# Minibinder mutants against a Herbaspirillum CsbD-like protein

The binder covered a helical surface of the CsbD-like domain-containing protein from Herbaspirillum: a strip rich in valine, isoleucine and alanine, with two glutamates at one end and an arginine along its edge. Every structure and binding outcome described here was predicted by computation, and none was measured.

Target sequence: MNKDQLAGNLKIALGRLHENLAKVSGDQSRRRHALQLQEAGEVQRTIGNAREIIKDSIKHAAKQHMSA

Starting binder, 82 residues: SIKRKIKRLLRKLLRKLRAKGLPNFYKALKEMVKDVRKLGVTKQVAKGLIVLLEFYRKKLKDKSIRRVINEAIRLAKKVAAS

Structure prediction before any mutation:
């Protein structure tokens, strides 16, 4: 798991926690910011996934070459 | 060229994301465009682009944005398969 995947997951978790607290307190502004944090986390996790695929595809191609 | 068209579509997508006020999606795509500029549109980069663009397509419902995304995915899949 790379840095972007970890940071993304943390933002999602923190955003969910903050959303629940904002929901209990009725604070719409905090709820909106919590949802924005979750979105930022989801997007950051996804770019981390994309970068992992780039590296994994390079490793896979090298492995197939060596086994020939 | 197909790689040039992919780059053009990604920049068009960036402009649409900015115009629609979607900063999280805009910033992430901008970083991916930097990766594309550095590495070129290789098989590996095309596979990574598809993952990001399929997530965007799932989350973004704007018809104009989805049209650009679908075209970019179609071309990226050709590069990945080549």
């Amino acid at each position: 798991m790379n840095k972007d995947q970890l940071a993304g997951n943390l933002k999602i978790a923190l955003g969910r926690l903050h959303e629940n607290l904002a929901k209990v307190s009725g604070d719409q502004s905090r709820r909106r910011h919590a949802l924005q944090l979750q979105e930022a986390g989801e997007v950051q996790r996804t770019i981390g996934n994309a970068r992992e695929i780039i590296k994994d595809s390079i490793k896979h191609a090298a492995k197939q070459h060596m086994s020939a | 060229s197909i790689k040039r068209k992919i780059k053009r579509l990604l920049r068009k997508l960036l402009r649409k994301l900015r115009a629609k006020g979607l900063p999280n999606f805009y910033k992430a795509l901008k970083e991916m465009v930097k990766d594309v500029r550095k590495l070129g549109v290789t098989k590996q980069v095309a596979k990574g682009l598809i993952v990001l663009l399929e997530f965007y397509r799932k989350k973004l419902k704007d018809k104009s944005i989805r049209r650009v995304i679908n075209e970019a995915i179609r071309l990226a899949k050709k590069v990945a398969a080549s």

In the starting model, binder helix 2 reached from target E39 to R51, and helix 3 from target E42 to I58. Each mutant was built on and compared with the reference, meaning the best design up to that point.

## The acidic end and target V43

With F25->I in binder helix 2, predicted affinity fell sharply. The phenylalanine had rested against target E39 and V43, whereas the mutant could not be placed reliably on the target. Isoleucine is shorter and branches next to the backbone, so it probably could not cover the same surface.

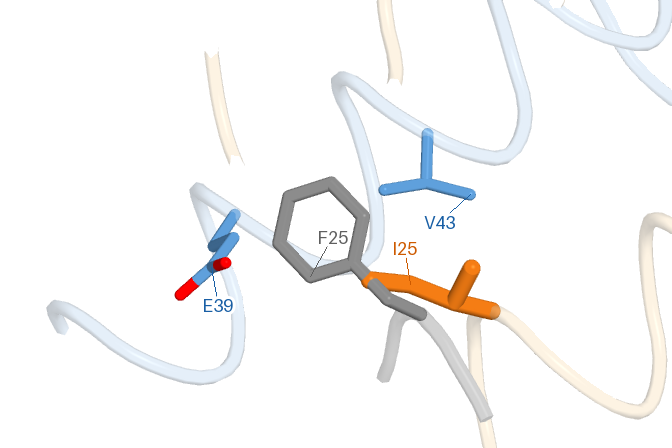
Binder F25->I beside target E39 and V43, with the old side chain in gray, the new one in orange and target residues in blue. Each close-up shows one of several predicted models, with close polar atoms joined by dashes; a bond that most other predictions lack is treated as absent in the text.

F55->I, in helix 3, was strongly disfavored by the calculation. Binder F55 had spanned target E42, V43 and T46, and no dependable binding arrangement emerged for the mutant. Hydrophobic character alone was apparently not enough here.

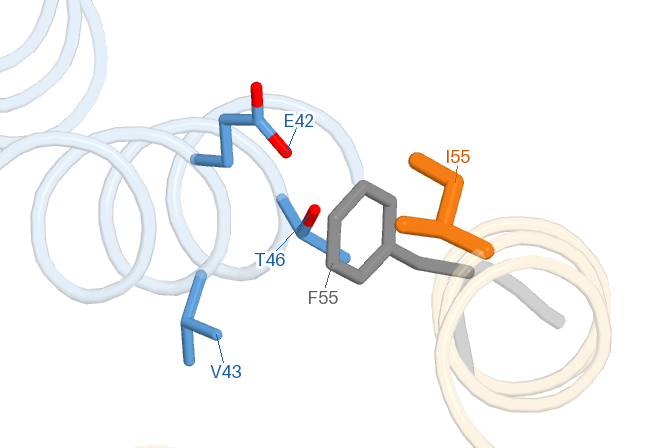
Binder F55->I with target E42, V43 and T46.

Predicted binding was weaker after N24->E. The glutamate still touched target A40 but lost the hydrogen bond that the asparagine had made to target E39. An amide can donate a hydrogen bond to a carboxylate, while a second carboxylate would more likely repel it.

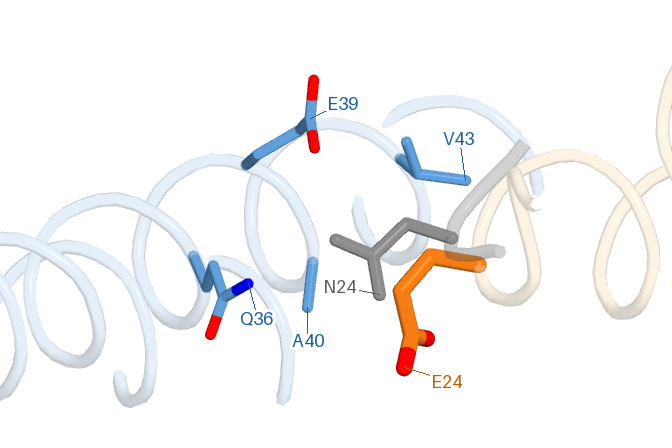
Binder N24->E with target Q36, E39, A40 and V43.

## The patch from target A50 to I58

G48->A was predicted to stabilize the complex, and this mutant became the reference. The glycine had only grazed target A50 and I53; the alanine settled against both, and binder L39 gained a contact with target I54. The added methyl group plausibly filled a small gap.

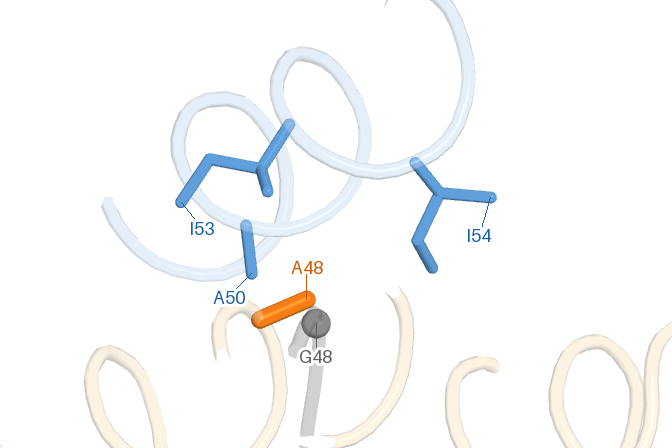
Binder G48->A with target A50, I53 and I54.

When K30->M, Q44->A and A48->G were combined, predicted affinity rose, and all three were carried into the new reference. Binder Q44 had only brushed target I53 in the previous reference, whereas A44 sat against target S57. Position 30 had no consistent target contact before or after. Restoring G48 loosened the local packing, and binder L39 lost its hold on target I54. A closer fit at position 44 may have outweighed those losses, but its contribution was not isolated.

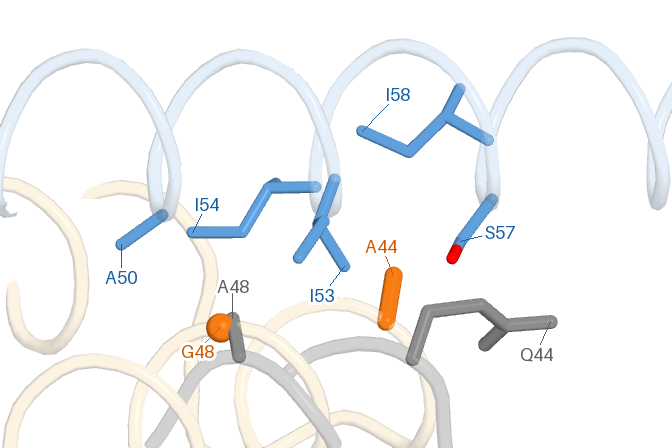
Binder A48->G and Q44->A with target A50, I53, I54, S57 and I58.

## The central strip and its charged edges

The combination of E31->I, L39->R and F55->I was expected to hurt badly. In the reference, binder E31 lay against target I47 and formed a salt bridge with R51, while binder L39 skimmed target I54 and F55 covered the patch around target V43. The mutant yielded no trustworthy complex. F55->I had done the same alone, so little could be learned about the other two mutations.

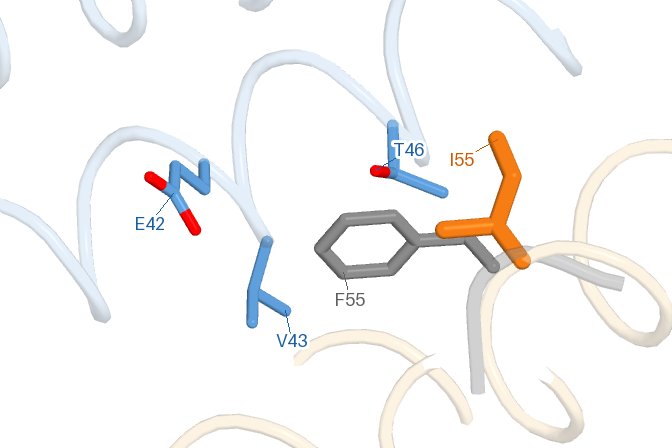
Binder F55->I with target E42, V43 and T46.

E31->W alone lowered predicted affinity. The tryptophan leaned on target I47 and R51 but could not form the glutamate's salt bridge. Either the lost charge pairing or an awkward fit of the large ring could have been responsible.

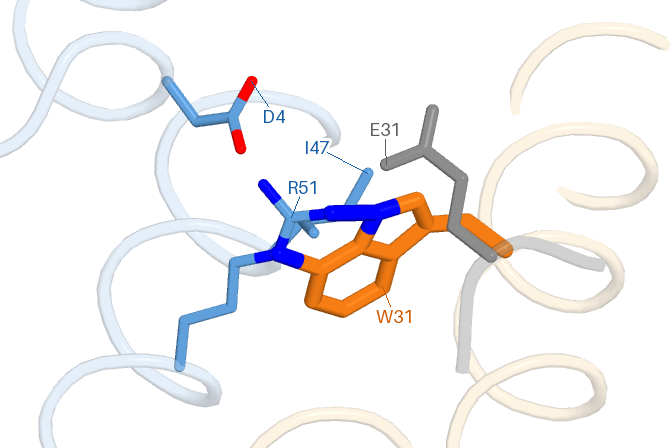
Binder E31->W with target D4, I47 and R51.

After M32->I, predicted binding was much weaker. The methionine had reached both target I47 and I54, while the isoleucine reached only I47. A long, flexible side chain seemed to fit this stretch better than a short, branched one.

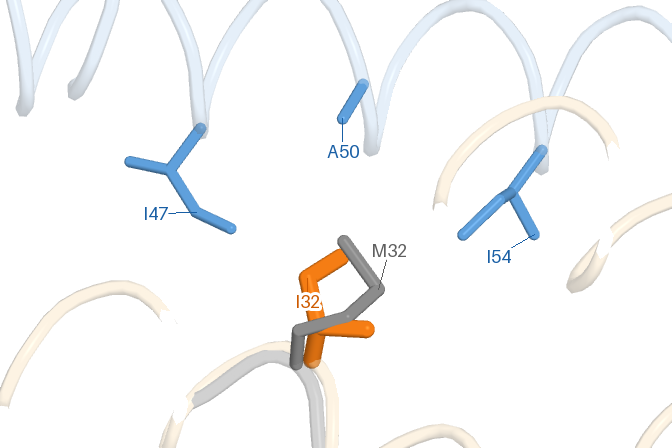
Binder M32->I with target I47, A50 and I54.

Together, V51->K and K59->N left predicted affinity about the same, and the reference was kept. Binder K51 preserved the valine's contact with target I53 and added A50, presumably through the hydrocarbon part of its side chain. Binder N59 gave up the salt bridge to target E42. Either both mutations mattered little or their effects cancelled.

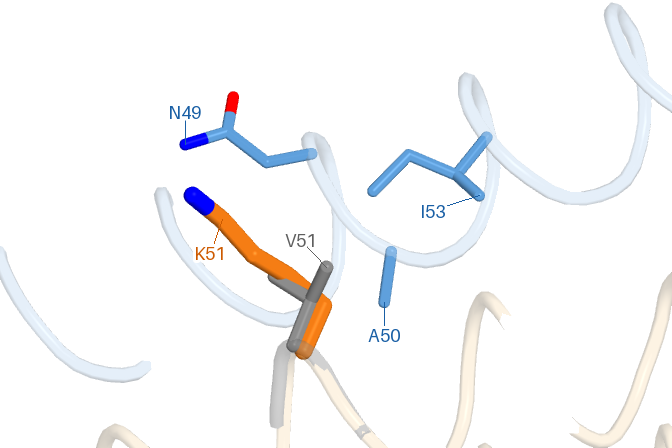
Binder V51->K with target N49, A50 and I53.

F55->E with Y56->G was predicted to destabilize the complex severely. Of the phenylalanine's target partners, the glutamate kept only T46, and binder position 56 lost its faint contact with target V43. Binder N24 gained a contact with V43, but both N24 and F25 lost their interactions with target E39, and binder L52 parted from target T46. A negative charge near target E42 and a helix-loosening glycine could each have added to the cost of removing the F55 ring.

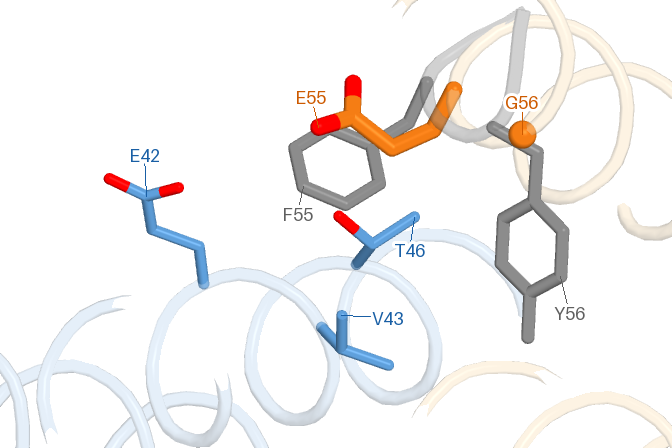
Binder F55->E and Y56->G with target E42, V43 and T46.

The calculation strongly disfavored D35->Q paired with G48->A. Binder position 35 traded its salt bridge to target R51 for a contact with I54. The alanine pressed more closely than glycine on target A50, I53 and I54, while binder A44 came away from target S57. Since G48->A had been favored earlier, the lost salt bridge was the likelier cause, although alanine at 48 might have fitted less well once A44 was present.

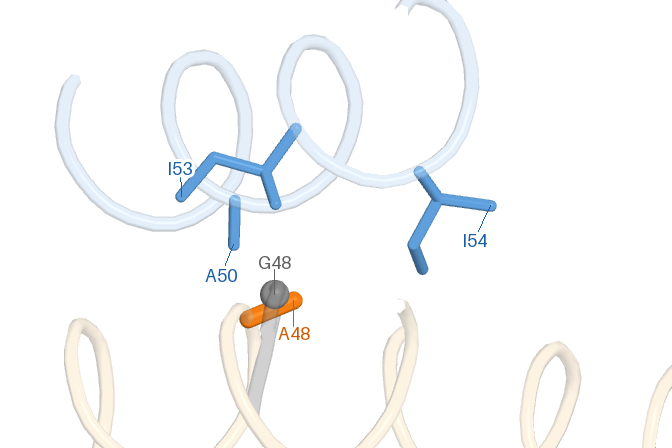
Binder G48->A with target A50, I53 and I54.

For the mutant carrying E31->W, K47->Y and F55->W, predicted affinity dropped steeply. Binder position 31 left target I47 and R51 for N49, and binder position 47 lost its light contacts with target I53 and S57. W55 lay on target R51 and I54, well away from the phenylalanine's site at E42, V43 and T46. This suggested that the bulkier side chains had displaced the whole binder.

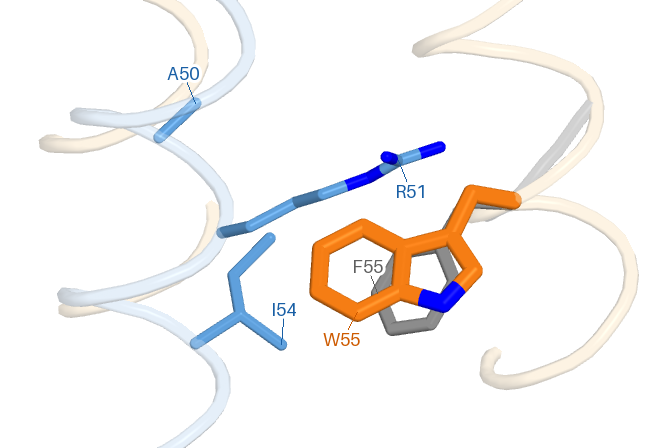
Binder F55->W with target A50, R51 and I54, the old binder being superimposed on the new pose.

A28->G together with E31->L strengthened predicted binding, and both entered the reference. Binder position 28 remained only marginally in contact with target V43 and I47. L31 kept the contact with target I47 without the salt bridge to R51, which stayed paired with binder D35. Binder N24 gained hydrogen bonds to target Q36, including its backbone, and packed against E39, while binder M32 and V51 lost contact with target I54 and I53, respectively. The binder may have settled toward the acidic end, though neither mutation could be credited separately.

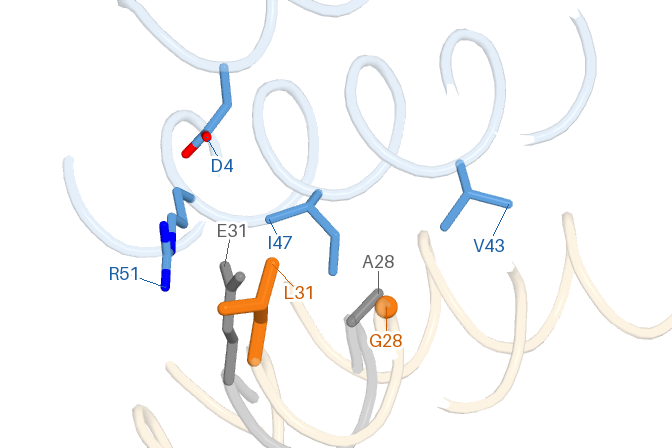
Binder E31->L and A28->G with target D4, V43, I47 and R51.

## The core around target T46 and the two ends

F25->W, D35->E and F55->A were jointly disfavored by the calculation. Binder W25 still covered target E39 and V43, and E35 still paired with target R51, but A55 reached only target T46. Binder V51 and Y56 picked up contacts, while N24, L31 and A44 each lost some. Removal of the F55 ring was a plausible cause, though the contacts did not explain why the penalty was milder than for F55->I.

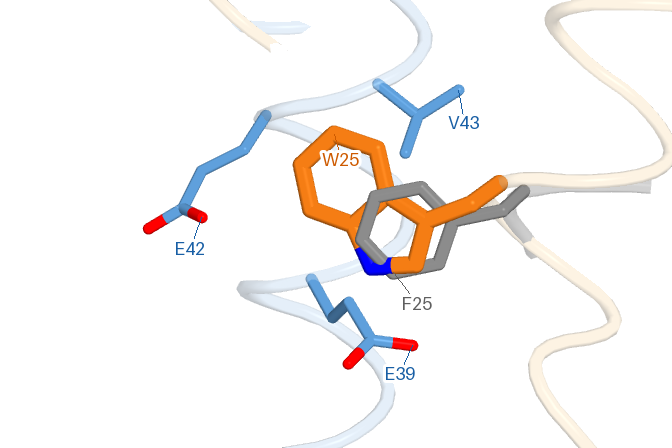
Binder F25->W with target E39, E42 and V43.

Predicted binding was far weaker with G28->K, A44->L and L52->N, and the mutant had no reliable position on the target. In the reference, binder G28 lay near target V43 and I47, A44 against target I54 and S57, and L52 against target T46 and I47. Crowding at the two small positions and a polar amide in the hydrophobic core were all possible causes.

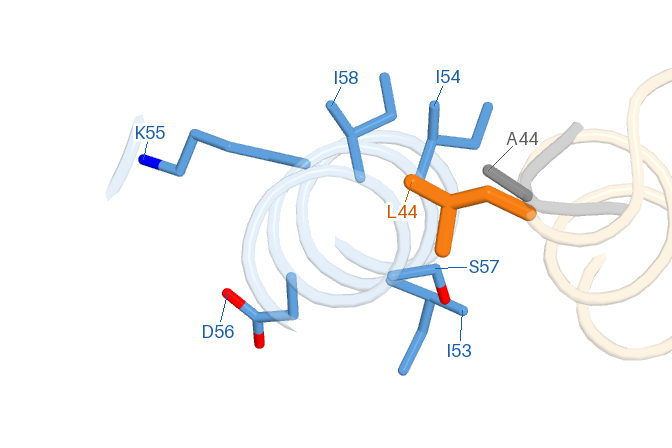
Binder A44->L with target I53 through I58, the mutant being superimposed on the earlier design's pose.

The pair F25->L and L52->Y was expected to hurt. Unlike the phenylalanine, L25 missed target E39 and scarcely reached V43, whereas Y52 retained the contacts with target T46 and I47. Binder M32 gained target A50, and binder V51 shifted from A50 to I53. The thinner packing at position 25 offered the simplest explanation, although the tyrosine's bulk may have contributed.

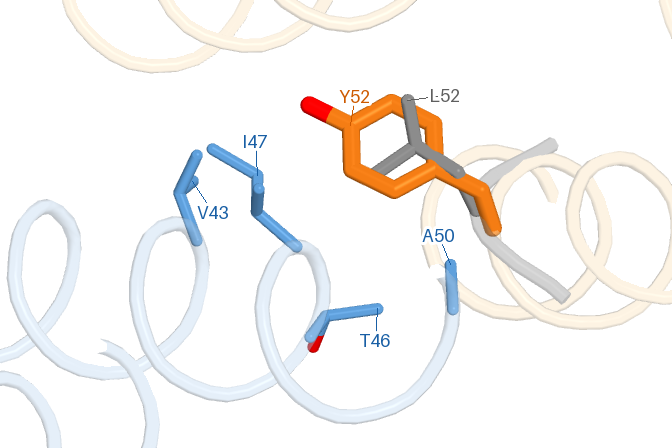
Binder L52->Y with target V43, T46, I47 and A50.

N24->Y with L39->Y brought a large fall in predicted affinity. Binder Y24 kept only the contact with target A40, losing the hydrogen bonds to Q36 and E39. Binder position 39 exchanged a glancing contact with target I54 for packing against I58, and the backbone of binder L31 gained a hydrogen bond to target R51. These additions apparently did not make up for the asparagine's polar network.

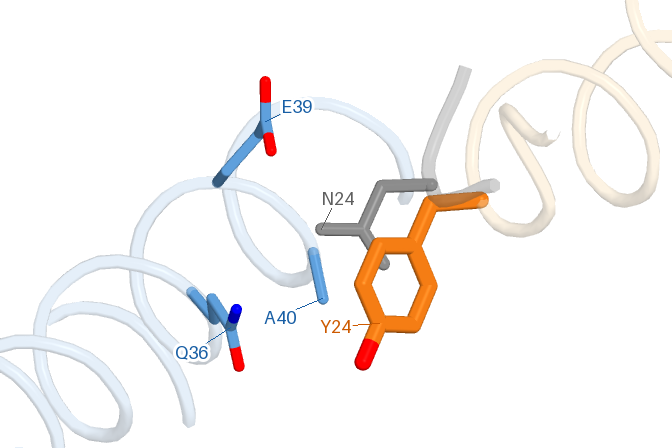
Binder N24->Y with target Q36, E39 and A40.

## The interface as a whole

The best design was the reference established by A28->G and E31->L, which also carried K30->M and Q44->A. Its predicted binding was much stronger than that of the starting binder, and its interface was modelled with confidence.

Final binder sequence: SIKRKIKRLLRKLLRKLRAKGLPNFYKGLMLMVKDVRKLGVTKAVAKGLIVLLEFYRKKLKDKSIRRVINEAIRLAKKVAAS

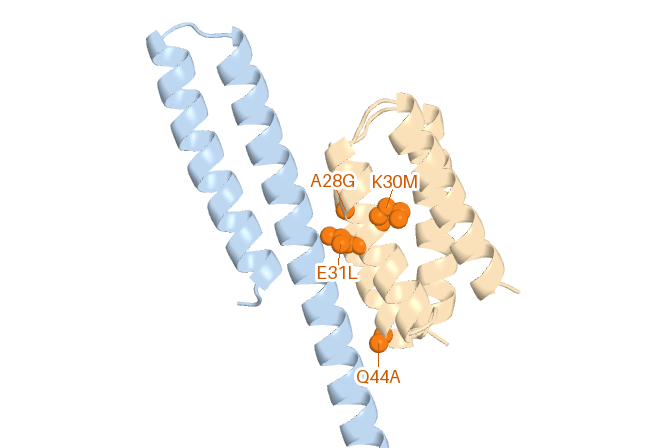
The final complex, with the target in pale blue, the binder in pale orange and the side chains that differ from the start as orange spheres.

The predictions favored a binder that covered the target's hydrophobic strip with well-fitting side chains: phenylalanines at binder positions 25 and 55 around target V43, and a flexible M32 with L52 against target I47. They also favored two polar anchors, an asparagine at binder position 24 for target Q36 and E39, and an acidic residue at 35 for target R51. Small residues at binder positions 28 and 44 and a leucine at 31 were favored too, though only tested in combinations. Alanine at 48 was favored alone but was absent from the best design, and binder positions 51 and 59 tolerated a joint change.

The calculations argued against isoleucine at binder positions 25, 32 and 55, glutamate at 24 and tryptophan at 31. Less directly, the combined mutants warned against losing the charge at 35, putting polar side chains at 52 or 55, and adding bulk at 24, 28, 44 or 55.